# A nanobody against the strand and helix surface of RelE

An isoleucine on a β-strand of the addiction module toxin RelE, from Bacteroidota, offers a binder both a backbone to pair with and a nonpolar side chain to cover. The variants below modify a nanobody (VHH) that reaches across this strand and the neighbouring helical surface. All structures and effects on binding are inferred by computation, and none has been observed experimentally.

Target sequence, possibly one domain of the protein: MNYKIKVYRHFEKEVKKLSKRYKSLKQDLTILAAELMQNPDMGTDLGNGLHKVRMSIASKGKGKRSGARVITLIATLSKEEKEIGLHFIYDKSERENITDKELQAVLKDNGII

Starting nanobody: EVQVVESGGGLVQPGGSLRLSCAASGFTFKTRYDVIAWYRQAPGNQHERVAIILYDGSAQYPDSVKGRFTISRDNAKNTGYLQMNSLKSEDTAVYYCARTVGVGGFRWFYRYWGQGTQVTVSS

A model of the two together, with the target as the first chain:
């Protein structure tokens, strides 16, 4: 089974904003990518192939509880290939959660629905 | 074509040392922030990650190898290394190198595996 990670447009926009504040963010994302490649189903199951994944932000100096949250979607591309889509990221210190309505808007913006 | 090739495996006595290499080639893009990880697998077991190193040289190890294994990298040669000291019979396994790479301005991440190199520690 081959996995690849696709960064969707809405996620990219949020990463650009967070990168201005947290200089470690690109390295933090590469660590998360390596973890997701090893365990694609990690995080809290939100249903319909969606997960909410905790991510540390090294430049915050705090653990995963205080880091970021990442919304992932697993999609089957073929018998031999799956995609882990990165759809949204938020700083836990700036917001507590994402609502179902917000998640639907993000998925629409990313062309999923 | 991207290739990842491990080398440096072999037979050693308990307490001995080996240095594994993980050379990558065939990237048509800059691979900044790539992550190099070493995994091992003995027959009948799951893969165990034994070392991970970030592009900046920051490294992590599980307790099973901490203090005995050291991962390093030479970014100019696009090569990672695993120094394995104080080897035990429990370290006998096939060792695999995996490289996780962000491409296209980090819009995609891919993982590439080598074919593995055998390490055997005779008891």
């Amino acid at each position: 089974m081959n996995y690849k990670i696709k960064v969707y447009r809405h996620f990219e926009k949020e990463v650009k904003k967070l990168s201005k504040r947290y200089k470690s963010l690109k390295q933090d994302l590469t660590i998360l990518a390596a973890e997701l490649m090893q365990n694609p189903d990690m995080g809290t199951d939100l249903g319909n192939g969606l997960h909410k994944v905790r991510m540390s932000i090294a430049s915050k100096g705090k653990g995963k509880r205080s880091g970021a949250r990442v919304i992932t979607l697993i999609a089957t591309l073929s018998k031999e290939e799956k995609e882990i889509g990165l759809h949204f990221i938020y700083d836990k210190s700036e917001r507590e959660n994402i609502t179902d309505k917000e998640l639907q808007a993000v998925l629409k913006d990313n062309g999923i629905i | 074509e991207v290739q990842v090739v491990e080398s440096g495996g072999g037979l050693v006595q308990p307490g001995g040392s080996l240095r594994l290499s993980c050379a990558a080639s065939g990237f048509t893009f800059k691979t900044r922030y790539d992550v190099i990880a070493w995994y091992r697998q003995a027959p009948g077991n799951q893969h165990e990650r034994v070392a991970i190193i970030l592009y900046d040289g920051s490294a992590q190890y599980p307790d099973s190898v901490k203090g005995r294994f050291t991962i390093s990298r030479d970014n100019a040669k696009n090569t990672g290394y695993l120094q394995m000291n104080s080897l035990k019979s429990e370290d006998t396994a096939v060792y695999y190198c995996a490289r996780t790479v962000g491409v296209g301005g980090f819009r995609w991440f891919y993982r590439y595996w080598g074919q593995g190199t055998q390490v055997t520690v005779s008891s």

Numbering is sequential along each chain and follows no antibody scheme. Residues belong to the binder unless marked as the target's. Initially, R107 and F109 in CDR3 form backbone hydrogen bonds with target V7 and I5, while CDR1 and CDR2 meet the helix around target K26 to I31.

## CDR3 between strand and helix

F109M + R111K ranks far lower than the starting design. Originally, F109 lies against target I5, V7, T30 and A33, and R111 hydrogen-bonds to target Q38 and the backbone of target M37. The variant cannot be placed reliably on RelE. Losing the aromatic ring, the guanidinium group or both may be responsible.

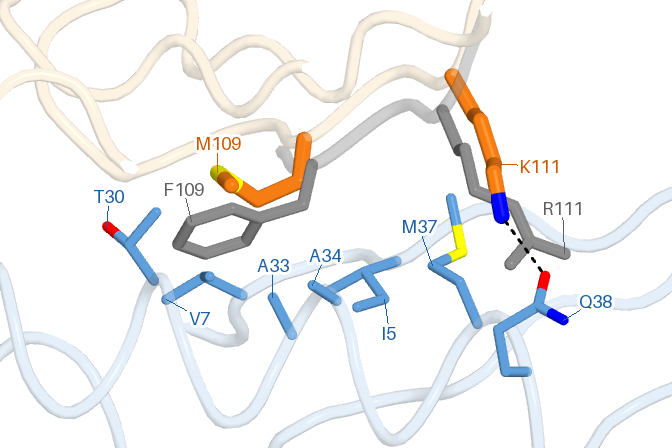
F109M + R111K, with old side chains in gray, new ones in orange and target residues, including I5, T30, M37 and Q38, in blue. Dashes in these pictures mark polar contacts in a single prediction; the text counts only contacts that most of the models share.

With V35A + R111Q, predicted affinity rises sharply, making this the best design so far. A35 largely gives up the valine's contact with target T30, while Q111 still touches target M37 and hydrogen-bonds to target Q38, without arginine's bond to the backbone. Elsewhere, W113 reaches target Q38, and L54 replaces Y33 against target Q27. A shorter, neutral residue may suit position 111, but the two mutations cannot be credited separately.

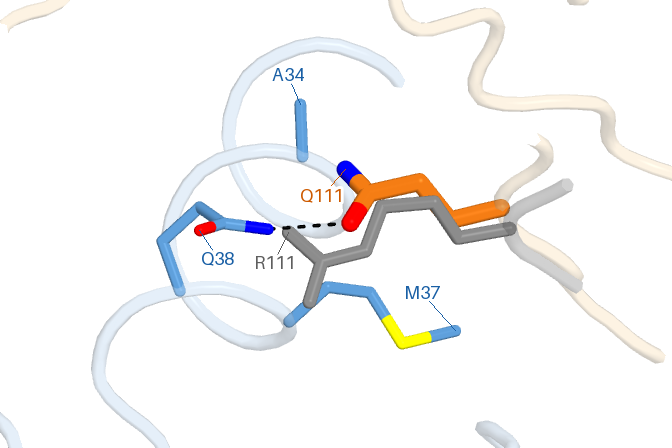
R111Q beside target A34, M37 and Q38.

F109W ranks higher and is carried forward. Tryptophan keeps the backbone bond to target I5 and the contacts with target I5, T30 and A33, but leaves target V7. Meanwhile F106 moves from target K26 to target V7, E12 and V15. The larger ring plausibly fills the space between strand and helix better and helps reposition F106.

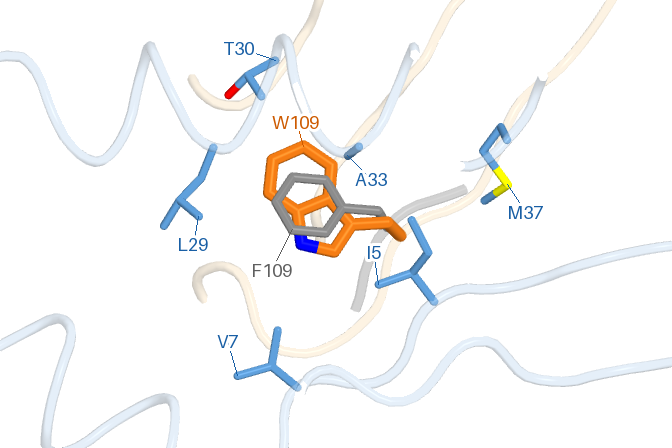
F109W among target I5, V7, L29, T30, A33 and M37.

T31S + W109F is predicted to be very damaging. The nanobody sits differently, position 109 no longer holds the target, and contacts from L54 to target T30 and from F106 to target E12 and V15 disappear. Because phenylalanine occupies this site in earlier designs, T31S may contribute indirectly, although neither residue at 31 engages RelE consistently.

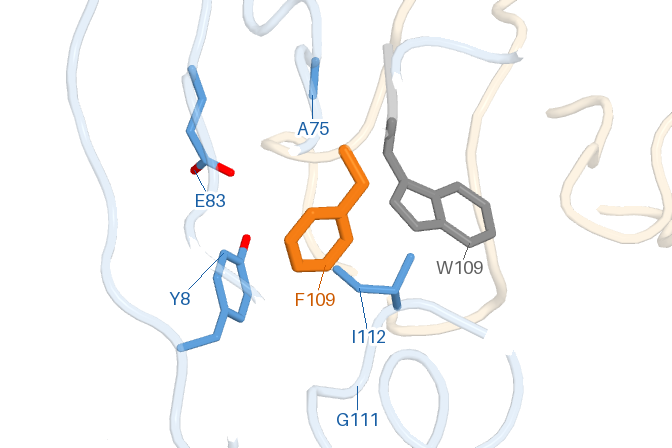
W109F, with the old binder superimposed on the new pose, near target Y8, A75, E83, G111 and I112.

Y110W ranks lower than the best design so far. Both rings rest against target K4, and no other contact changes, so the contacts leave the preference for tyrosine unexplained.

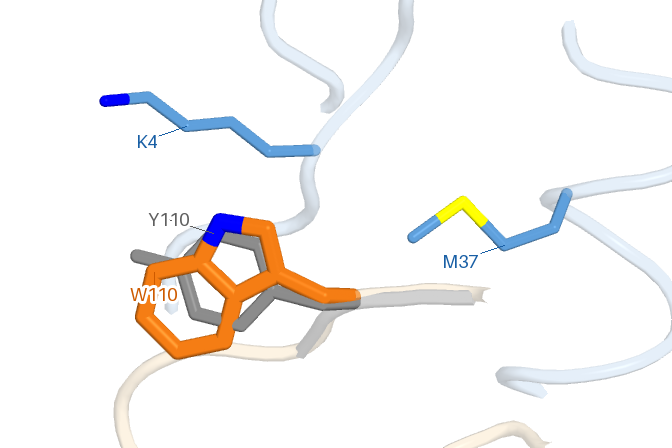
Y110W with target K4 and M37.

## The body of the CDR3 loop

Predicted affinity falls steeply with V101A. Neither residue makes a lasting contact with RelE, yet F106 loses target E12, while W108 gains target K4. The branched valine may support the shape of CDR3 from within, which a single methyl group would do less well.

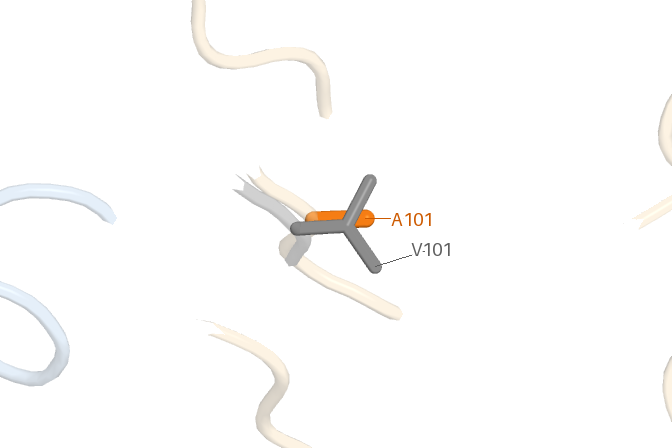
V101A, with no target residue near enough to be drawn.

R107Y + W109Y ranks far lower. Both backbone bonds to the strand persist, and Y109 touches the same target residues as tryptophan. Y107 contacts and hydrogen-bonds to target E12, but cannot form arginine's salt bridge with it. The loss of charge or the smaller, hydroxyl-bearing ring at 109 could account for the result, since keeping the same neighbours does not preserve the same chemistry.

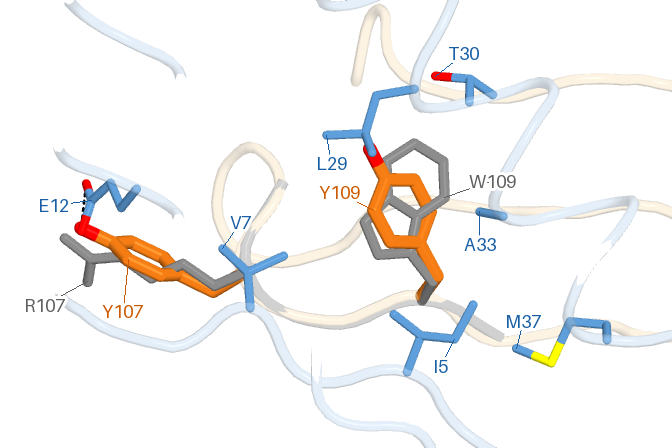
R107Y + W109Y with target I5, V7, E12, T30 and A33.

T100S + F106Y is predicted to be strongly damaging. T100 lies against target A33 and A34, whereas serine, lacking the methyl group, only grazes the latter. Y106 keeps target V7 and V15 but exchanges target E12 for K26. Poorer coverage of the alanines and a hydroxyl near nonpolar side chains are both possible costs.

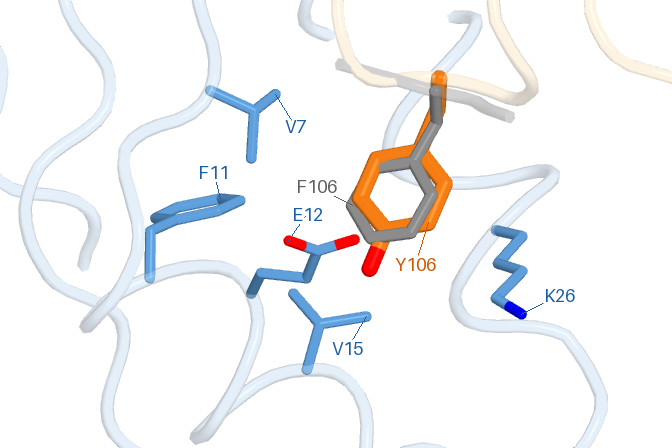
F106Y among target V7, F11, E12, V15 and K26.

## The polar surface at target E12, K26 and Q27

Y33F + L54S lowers predicted affinity. F33 stays against target K26, as tyrosine does. Leucine at 54 spans target Q27, T30 and I31, but serine reaches only the last of these. New backbone hydrogen bonds link R32 and Y55 to target Q27, and I52 meets target I31. These gains apparently fail to offset the loss of leucine's bulk, the tyrosine hydroxyl or both.

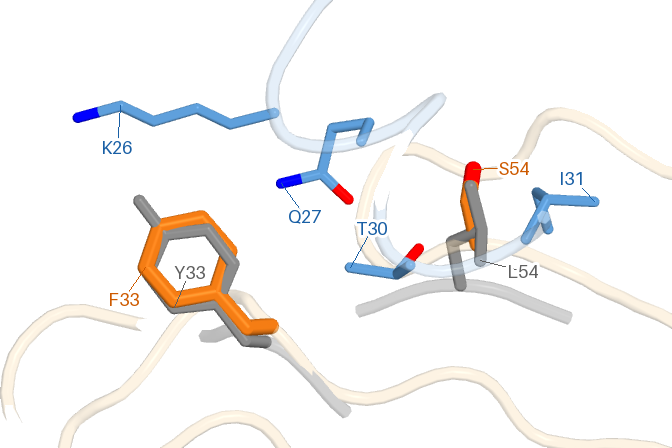
Y33F + L54S beside target K26, Q27, T30 and I31.

The D56S + R107G variant ranks far lower. S56 retains little of the aspartate's contact with target Q27. G107 preserves the backbone bond to target V7 but loses the salt bridge to target E12, which F106 also leaves. Glycine may additionally loosen the loop, although the share of each mutation is unresolved.

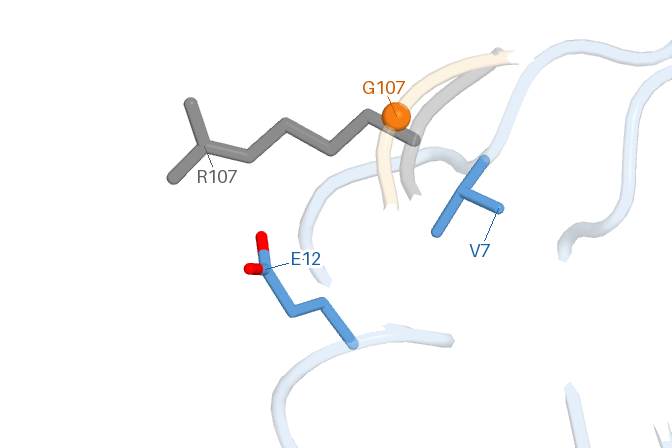
R107G with target V7 and E12.

R32E + G104R is predicted to be advantageous, and both mutations join the best design so far. Where R32 has no consistent partner, E32 forms a salt bridge with target K26, and W108 also gains target K4. Position 104 stays free of lasting contacts. Placing a negative charge near the lysine is the most evident explanation, but an indirect effect of R104 on the loop remains possible.

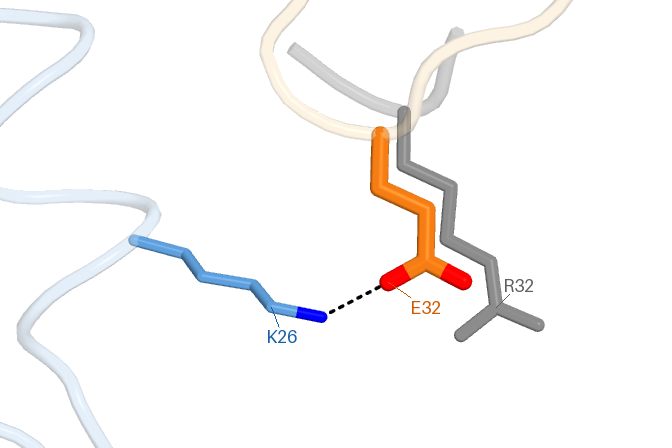
R32E beside target K26.

For Y33F + R107S, predicted affinity falls sharply. F33 maintains contact with target K26. S107 keeps the backbone bond to target V7 but neither touches nor pairs with target E12, and a regained hydrogen bond from Q111 to target Q38 does not compensate. The missing salt bridge is a likely cause, though Y33F may add to the loss.

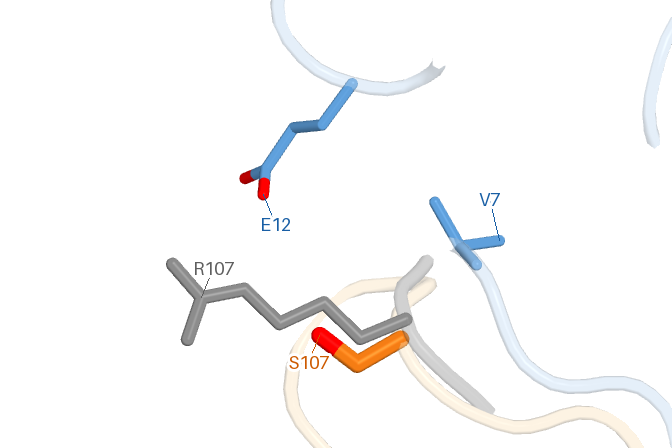
R107S with target V7 and E12.

T100S + R107S ranks far below the best design so far. Serine at 100 again leaves target A33 and scarcely reaches target A34, while serine at 107 gives up target E12. W109 trades target T30 for V7, W108 gains target I5, and D56 loses target Q27. The pattern suggests that added strand contacts do not replace a hold on the helices.

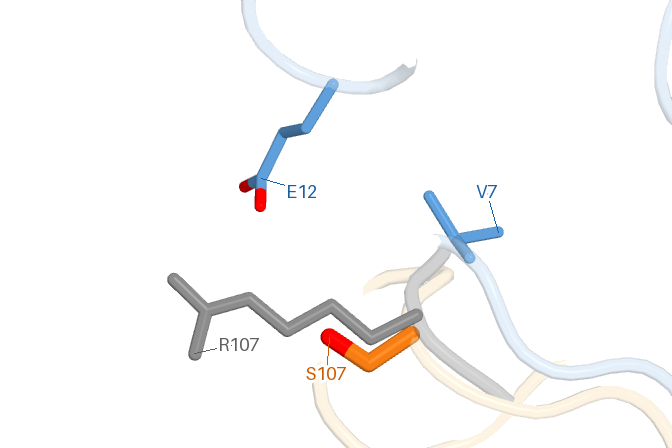
R107S near target V7 and E12.

Y33Q is predicted to be highly damaging. Tyrosine lies along target K26, whereas glutamine only brushes target T30. D56 also loses target Q27, and F106 loses target V7 and E12. As this mutation stands alone, it suggests that the ring both covers the lysine's nonpolar stem and helps seat the other loops.

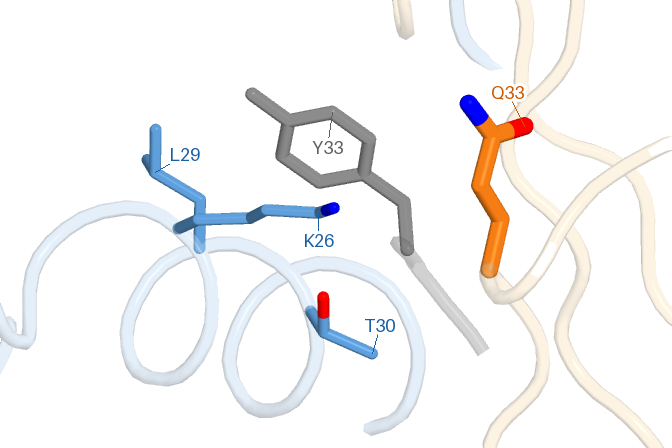
Y33Q with target K26, L29 and T30.

## CDR2 and CDR3 along the helix

S58T + Q111M ranks much lower. T58 loses the serine's marginal contact with target Q27, while M111 keeps target M37 and adds target A34. However, D56, F106 and R107 lose close contact with target Q27, L29 and E12, respectively. Either mutation might disturb the wider fit enough to outweigh the added nonpolar contact.

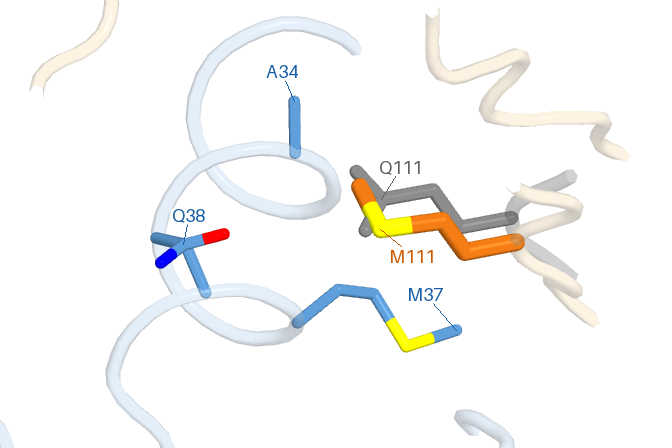
Q111M beside target A34, M37 and Q38.

L54S + W109V brings a large fall in predicted affinity. Beforehand, L54 covers target Q27, T30 and I31, and W109 covers target I5, L29, T30 and A33. No dependable arrangement emerges for the variant, so its contacts are unknown. Shortening both side chains probably removes too much nonpolar surface.

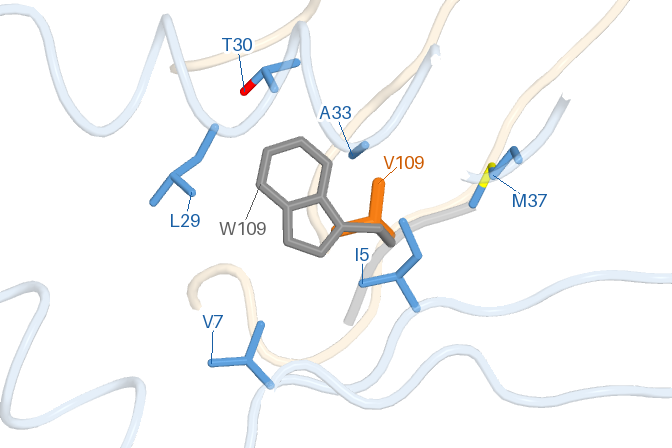
W109V among target I5, V7, L29, T30, A33 and M37.

## The complete interface

The best design overall carries R32E + V35A + G104R + F109W + R111Q. It ranks far higher than the start, and its interface is predicted with confidence.

Final nanobody: EVQVVESGGGLVQPGGSLRLSCAASGFTFKTEYDAIAWYRQAPGNQHERVAIILYDGSAQYPDSVKGRFTISRDNAKNTGYLQMNSLKSEDTAVYYCARTVGVRGFRWWYQYWGQGTQVTVSS

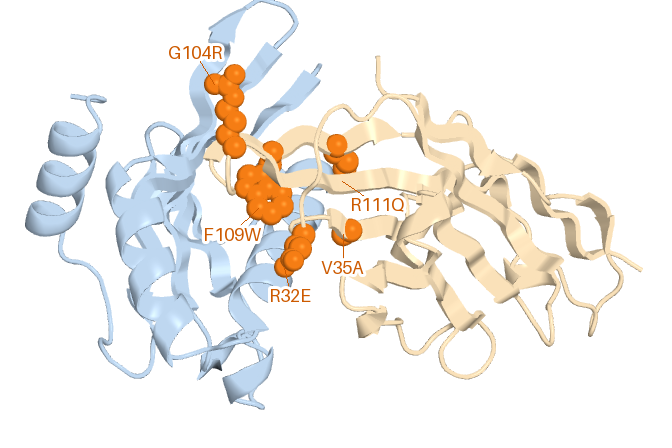
The final complex, with the target in pale blue, the binder in pale orange and side chains that differ from the start as orange spheres.

The predictions favor a CDR3 that pairs its backbone with target I5 and V7 while its side chains reach the helices. Tryptophan is preferred to phenylalanine at 109, between target I5, L29, T30 and A33. F106 covers target V7, E12, V15 and L29, T100 fits against target A33 and A34, and tyrosine is preferred to tryptophan at 110, beside target K4. Arginine at 107 complements target E12, and every variant replacing it ranks far lower, though each carries a second mutation.

Along the helix, the predictions favor an aromatic residue at 33 and an acidic one at 32 beside target K26, leucine at 54 across target Q27, T30 and I31, and neutral, polar glutamine at 111 by target M37. Support for E32, L54 and Q111 comes only from paired mutations. D56, Y39 and R49 complete the modelled interface at target Q27, Q38 and E35, respectively.

The changes to avoid, on these predictions, are shrinking the large nonpolar side chains, removing the charge that faces target E12, and trimming V101, which appears to matter without directly engaging RelE.